Designing a minibinder against a Micrococcales plasmid stabilization protein

A tyrosine on a helix near the target's C-terminus stands out in this site, an aromatic ring beside a stretch crowded with arginines. The target was a plasmid stabilization protein from Micrococcales, possibly a single domain of it, and the binder was a 91-residue helical minibinder. All structures and binding outcomes here were computed, not measured.

Target sequence: MTSQNQLLPVAARASKKLPPEAKRRVQAAVELLAENPRPPEAKKLTGRPEWRVRTGDYRVLYRIQDDVLTVVVIQAGCRRDMYEKYALASITT

Starting binder: MVNLKELKKKEFEENKKILEENTELDSMPQYLELIYDLMDDYYDKVMLAMIEEGEEFTPEIEKEFDKDAFELMGRLIQVAKEILKKKEEQQ

A model of the two together, with the target as the first chain:
């Protein structure tokens, strides 16, 4: 029995300005999620129903309801580097 | 309308419990890796909340969020320092 997943893009800000190579990567990730919504690399967000997978500097946030994926894409890759720099400065001072 | 201050308050309380419950961690580098993951989750949760309310993540809101995020991370680092201090005192 093959489940059918329906994808609804919602993140207008991120999806509006994606470079072509990032757009292809995000689309490939979403297509894989349509076939396997809970891959090993996916993380469940604590306290929320959504799951997350990462692809490059982008995060695909999605909710699974009755074989339908609701998908939001955000760009957040550089935030971890920013936090690491802040944490190091806070410890060494 | 999304209340960034309320989300920050709730996130701190939730993350403090997570840090306290991770009793197997015994060094600041281990705690920092967990804190970085929690900060990633925080951003994603705020973005989802704003999308649910139909609010735009404007540059003005992003600036406020970044200020709150750095403050939150500093508080979590202090929690980790206190946990490590208590473990050393109990040895």
């Amino acid at each position: 029995m093959t489940s059918q997943n329906q994808l609804l893009p919602v993140a207008a800000r991120a999806s509006k300005k994606l470079p072509p190579e990032a757009k292809r990567r995000v689309q490939a990730a979403v297509e894989l999620l349509a076939e396997n919504p809970r891959p090993p690399e996916a993380k469940k967000l604590t306290g929320r129903p959504e799951w997350r997978v990462r692809t490059g500097d982008y995060r695909v946030l999605y909710r699974i309801q009755d074989d339908v994926l609701t998908v939001v894409v955000i760009q957040a890759g550089c935030r971890r580097d920013m936090y690491e720099k802040y944490a190091l400065a806070s410890i060494t001072t | 309308m999304v209340n960034l201050k309320e989300l920050k308050k709730k996130e701190f309380e939730e993350n403090k419990k997570i840090l306290e419950e991770n009793t197997e961690l015994d060094s600041m580098p281990q705690y920092l890796e967990l804190i970085y993951d929690l900060m990633d989750d925080y951003y994603d949760k705020v973005m989802l909340a704003m999308i649910e309310e139909g609010e735009e993540f404007t540059p003005e809101i992003e600036k406020e969020f970044d200020k709150d995020a750095f403050e939150l991370m500093g508080r979590l680092i202090q929690v980790a320092k206190e946990i490590l201090k208590k473990k050393e005192e109990q040895q």

The binder's second helix lay across the target's strands and reached that tyrosine, Tyr83, which the third helix also touched. Each variant carried binder substitutions made on the running best, initially the starting design.

Following E14M and L48R, the binder was predicted to bind far more weakly. Binder Leu48 had rested against target Arg48, Glu50 and Leu61, and the variant had no reliable pose. An arginine may have been repelled by the target's own, though the peripheral change at position 14 could also have mattered.

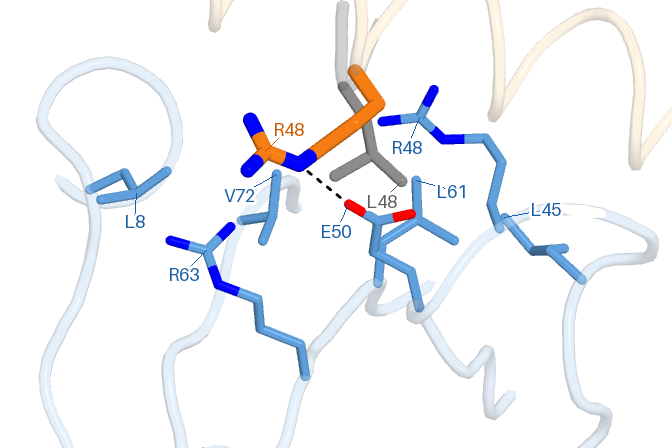
L48R near target Arg48, Glu50 and Leu61, with the old side chain gray, the new one orange and target residues blue. Here and below, any dashes link polar atoms that lie close in one sampled model; the text follows the consensus of the predictions, so the two can differ.

The M39Y and F70W variant had predicted binding on par with the running best, and was not kept. Binder position 39 moved from target Tyr83 to Arg79, while position 70 retained only Tyr86 of its three partners. The larger rings apparently rearranged the packing without improving it.

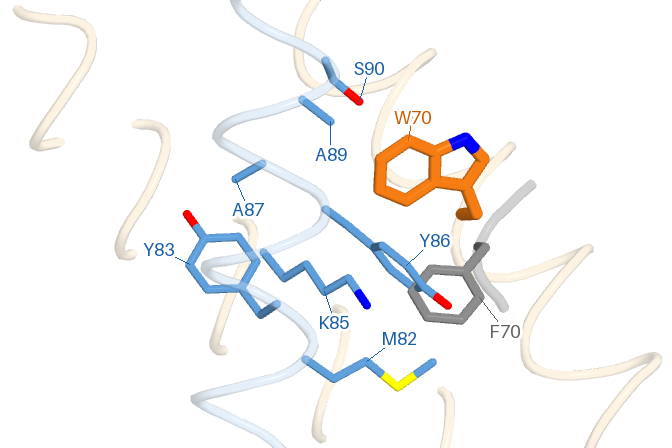
F70W near target Met82, Tyr83 and Tyr86.

With D44W and L48W, predicted affinity was far lower. Both binder positions had lain against target Leu61, and no dependable pose remained. Two tryptophans one helical turn apart were probably too bulky for this surface.

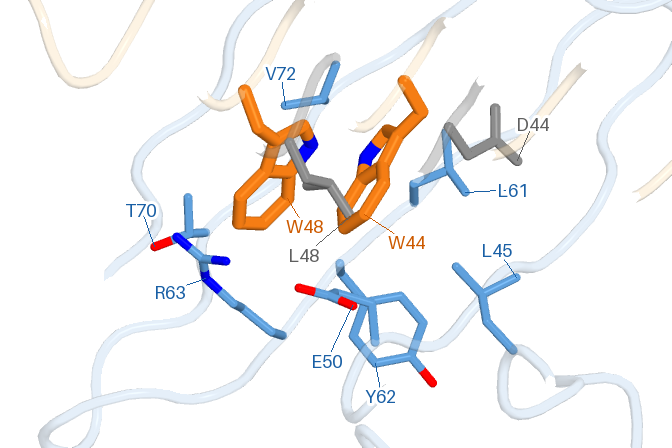
L48W and D44W near target Leu45, Glu50, Leu61 and Val72.

For the E14V and E52R variant, the modelled interface bound worse. Binder Glu52 had formed salt bridges with target Arg48 and Arg63. Arginine paired with target Glu50 instead but faced both positive charges, probably a poor exchange. Binder Val14 made no lasting contact.

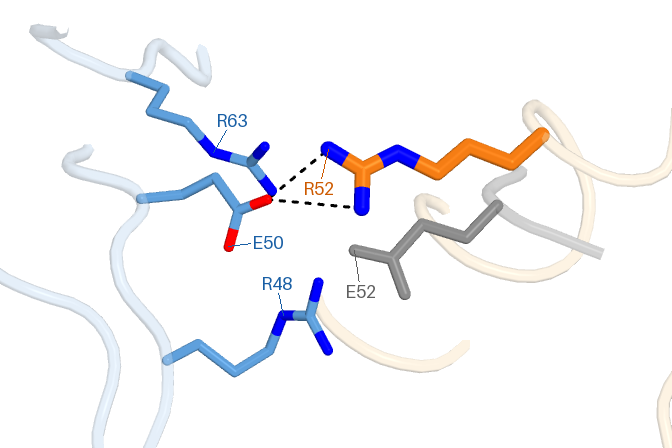
E52R near target Arg48, Glu50 and Arg63.

When S27T and D44L were made, binding was predicted to be better, and this became the running best. Binder Asp44 had formed salt bridges with target Arg52 and Arg59, whereas leucine nestled against those arginines, Leu61 and Gln75. An arginine's stem is nonpolar, so leucine may have suited this spot better than a charge. Binder position 27 had no steady contact in either form, making Leu44 the likelier cause.

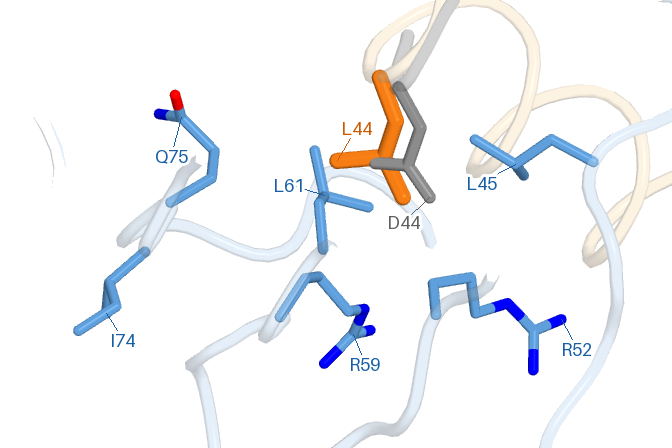
D44L near target Arg52, Arg59, Leu61 and Gln75.

E14H with D40W was predicted to disfavor complex formation strongly. Binder Asp40 had paired with target Arg54 and Arg59. Tryptophan spread over target Arg59, Ala76, Arg79 and Arg80, but this packing apparently could not replace the charge. Binder position 14 still touched target Thr46.

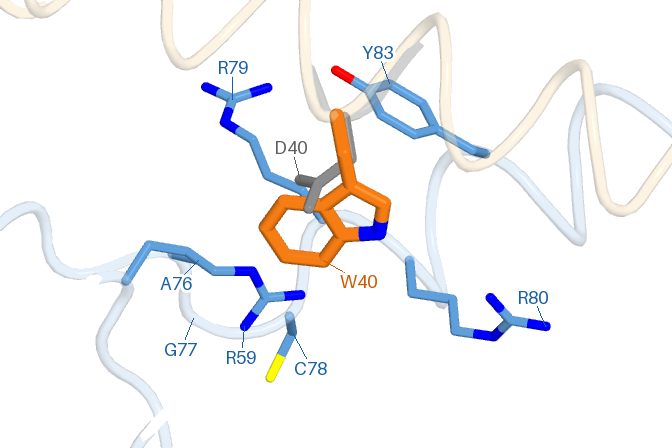
D40W near target Arg59, Ala76, Arg79 and Arg80.

Following E33A and A69P, the binder was expected to bind more weakly. Alanine removed binder Glu33's salt bridge with target Arg80. Proline only grazed target Tyr83, where binder Ala69 had packed, and may have distorted the third helix, whose Glu62 lost its pairing with target Arg79.

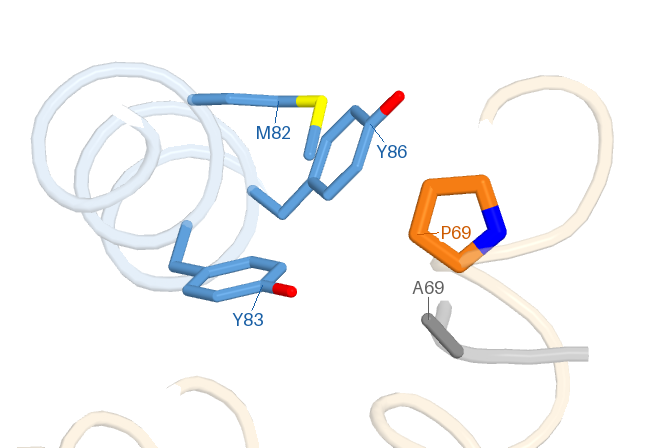
A69P near target Met82, Tyr83 and Tyr86.

The I18Q and D66E variant had weaker predicted binding than the running best. Binder Gln18 gained a hydrogen bond to target Thr46, and Glu66 preserved the salt bridge with target Arg79. These contacts did not explain the decline, although binder Tyr43 lost a hydrogen bond to target Gln75.

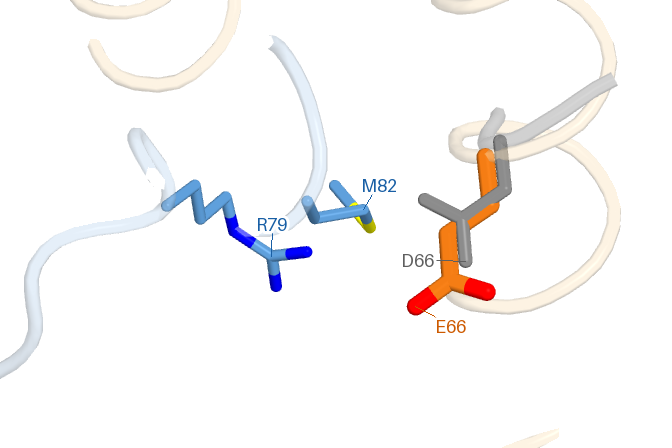
D66E near target Arg79 and Met82.

With D40R and L44F, computed affinity was lower. Binder Arg40 put a positive charge beside target Arg59, where aspartate had made a salt bridge. Binder Phe44 extended the packing to target Leu45 and Val73, so the charge reversal seemed the likelier liability.

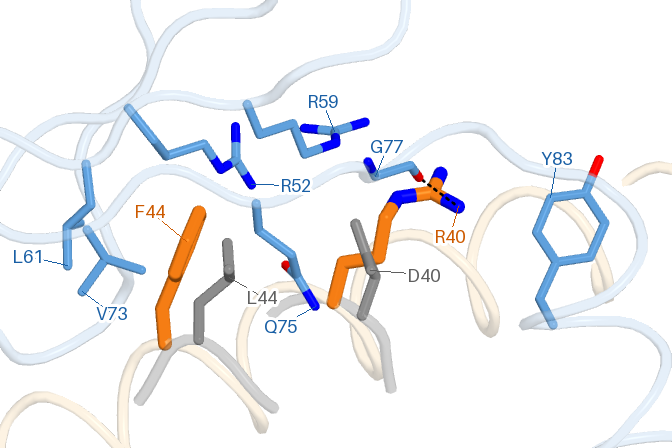
L44F and D40R near target Arg52, Arg59, Leu61 and Gly77.

For the E33F and L48R variant, the interface was predicted to bind far worse. No reliable pose emerged once binder Glu33, the partner of target Arg80, and binder Leu48 were replaced. L48R had now twice accompanied this result, which suggested that arginine fitted poorly beside target Arg48 and Leu61.

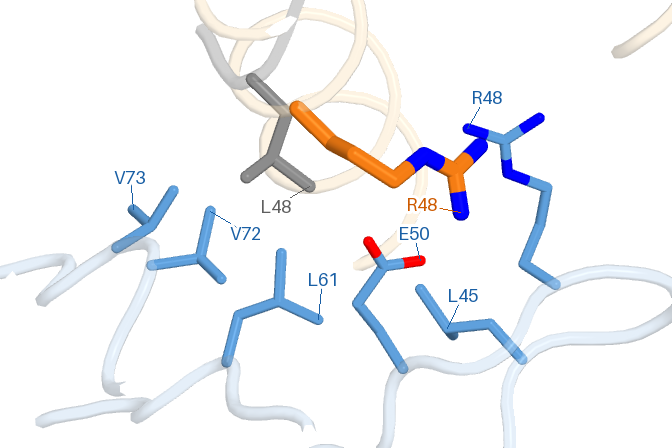
L48R near target Arg48, Glu50, Leu61 and Val72.

When Y36L and Y43F were made, modelled binding was better, and both were carried forward. Binder Leu36 kept tyrosine's packing on target Tyr83 and Glu84 and made a backbone hydrogen bond with Arg80. Binder Phe43 gave up the hydrogen bond to target Gln75 and settled on Ile74, as did binder Leu44 and Met47. This nonpolar cluster may have helped, though neither substitution was tested alone.

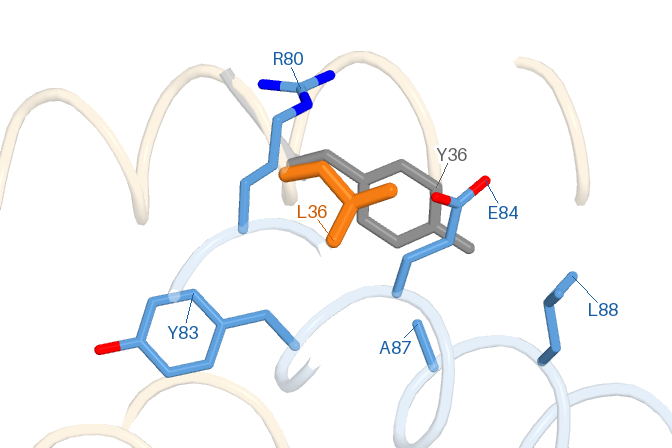
Y36L near target Arg80, Tyr83, Glu84 and Ala87.

E14D, L38W, F43M and L44K together were predicted to disfavor the complex strongly. Binder Phe43 and Leu44 had covered target Ile74, and no trustworthy pose survived. Lysine between target Arg52 and Arg59 was a plausible cause, but only one of four changes.

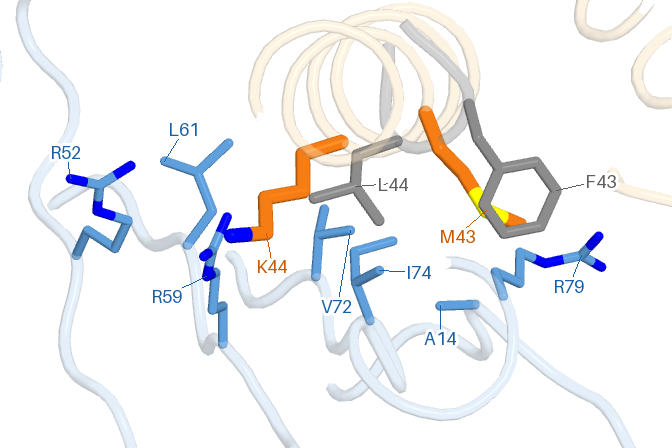
L44K and F43M near target Arg52, Arg59, Ile74 and Arg79.

Following E14I and D37E, predicted binding was far weaker. Binder Asp37 had bridged target Arg54 and Arg80, while Glu14 only brushed the target. The variant could not be placed reliably, so no contacts explained the loss. The bridge may have needed aspartate's shorter reach, or binder Glu14 may have mattered indirectly.

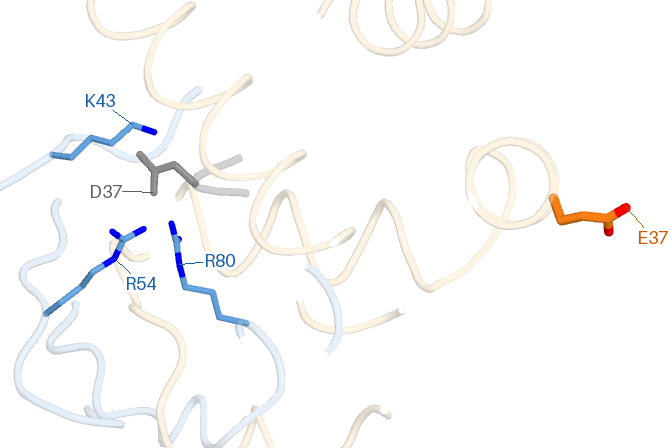
D37E near target Lys43, Arg54 and Arg80, with the variant laid onto the earlier design's pose.

The L38A and D40F variant had much weaker computed binding than the running best. Binder Phe40 leaned on target Arg59 and Arg80 in place of aspartate's salt bridges, and binder Asp37 switched from target Arg54 and Arg80 to Lys43 and Arg52. Position 38 had made little contact, so the missing acid was again the main suspect.

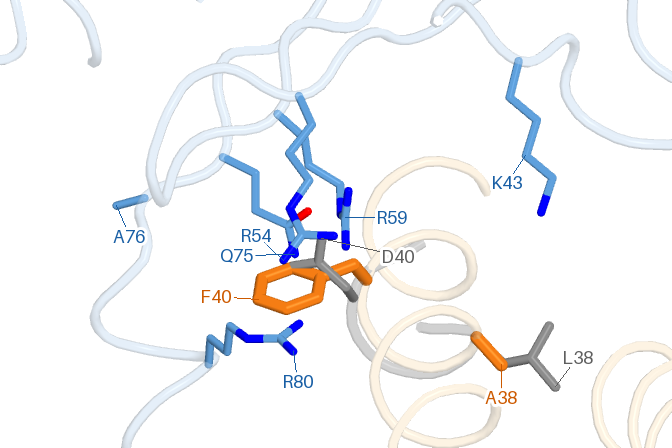
D40F and L38A near target Lys43, Arg54, Arg59 and Arg80.

With E14V, D41S, L44I and F57Y, predicted affinity was far lower. Serine removed binder Asp41's salt bridges with target Lys43 and Arg52, and binder Ile44 touched target Leu45 instead of Ile74. Both could have contributed, while binder positions 14 and 57 stayed at the periphery.

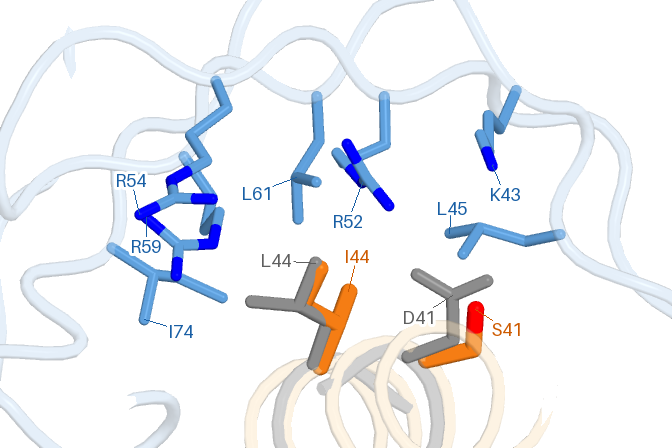
L44I and D41S near target Lys43, Leu45, Arg52 and Ile74.

For the F43W, K45Q, E62A and D66W variant, the modelled interface bound far worse. Binder Glu62 and Asp66 had both paired with target Arg79, and neither replacement could. Binder Trp43 shifted from target Ile74 and Arg79 toward Gly77 and Cys78, while Gln45 kept its hydrogen bond to the target Thr46 backbone but lost its packing. Abandoning Arg79 and Ile74 probably accounted for much of the decline.

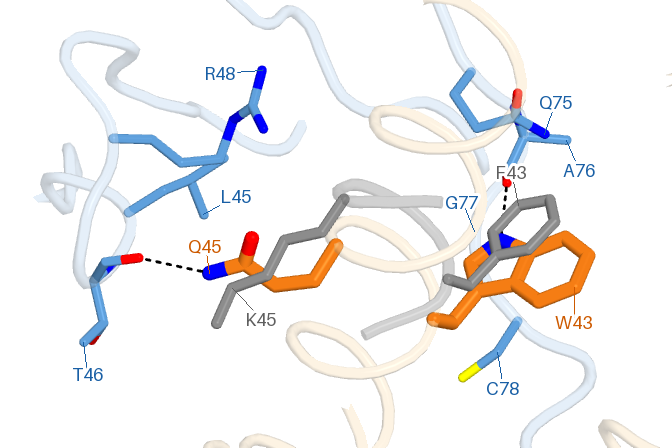
F43W and K45Q near target Thr46, Ala76, Gly77 and Cys78.

When D40E, F70Y, M73L and G74D were made, predicted binding was better, giving a new running best. Binder Glu40 kept the salt bridges with target Arg54 and Arg59 and added packing on Arg59. Binder Tyr70 and Leu73 stayed on target Tyr83 and Tyr86, and Asp74 hydrogen-bonded to Tyr86, which glycine had hardly reached. The gain could not be assigned to any one substitution.

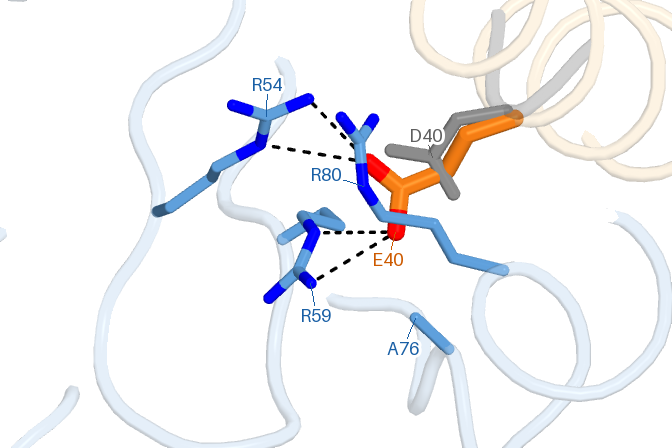
D40E near target Arg54, Arg59 and Arg80.

I18H, A69V, Y70W and L73W together were predicted to disfavor complex formation. Binder Val69 and Trp70 kept their tyrosine partners, but Trp73 left them for target Ala87, and His18 made no lasting contact. Binder Met28 and Leu32 came away from the target's helix, perhaps pushed off by the added bulk.

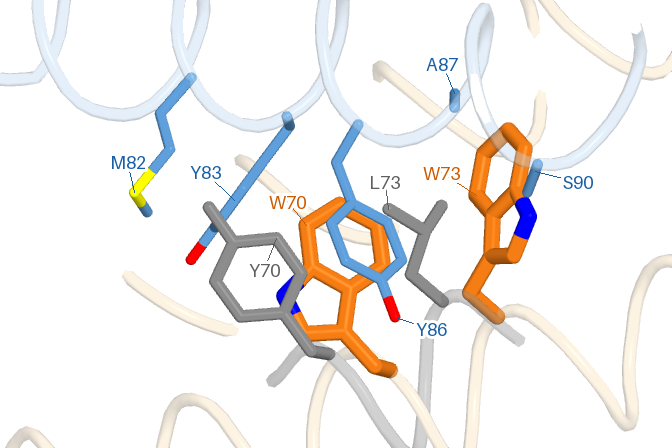
Y70W and L73W near target Tyr83, Tyr86 and Ala87.

The overall best design carried S27T, Y36L, D40E, Y43F, D44L, F70Y, M73L and G74D. It was predicted to bind far better than the start, with a confidently modelled interface.

Final binder: MVNLKELKKKEFEENKKILEENTELDTMPQYLELILDLMEDYFLKVMLAMIEEGEEFTPEIEKEFDKDAYELLDRLIQVAKEILKKKEEQQ

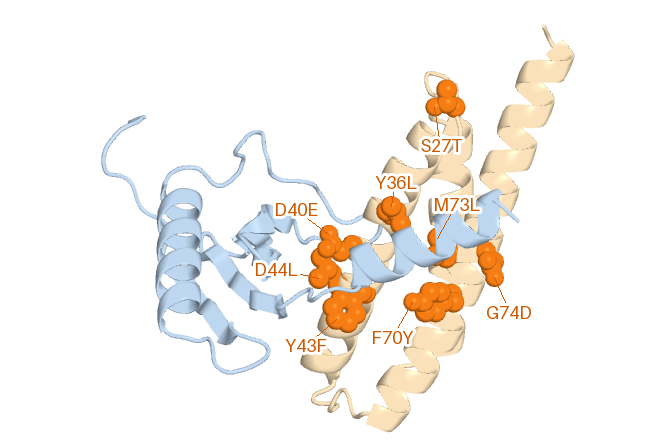
The final complex, with the target pale blue, the binder pale orange and side chains that differ from the start as orange spheres.

For this target, the predictions favored acids facing its positive charges: binder Glu33, Asp37 and Glu40 toward target Arg54, Arg59 and Arg80, binder Asp41 toward target Lys43 and Arg52, binder Glu52 toward target Arg48, and binder Glu62 and Asp66 toward target Arg79. Among these they favored a nonpolar core, with binder Phe43, Leu44, Met47 and Leu48 covering target Leu61 and Ile74. Target Tyr83 and Tyr86 were best served by binder Leu36, Met39, Ala69, Tyr70 and Leu73, with Asp74 supplying a hydrogen bond.

The predictions argued against positive charges at binder positions 40, 44, 48 and 52, aromatic rings at 40, proline at 69, and tryptophan at the interface, which never accompanied a gain. Every variant that replaced binder Glu14 also fared worse, always alongside other changes. Since all substitutions came in groups, these preferences remained inferences.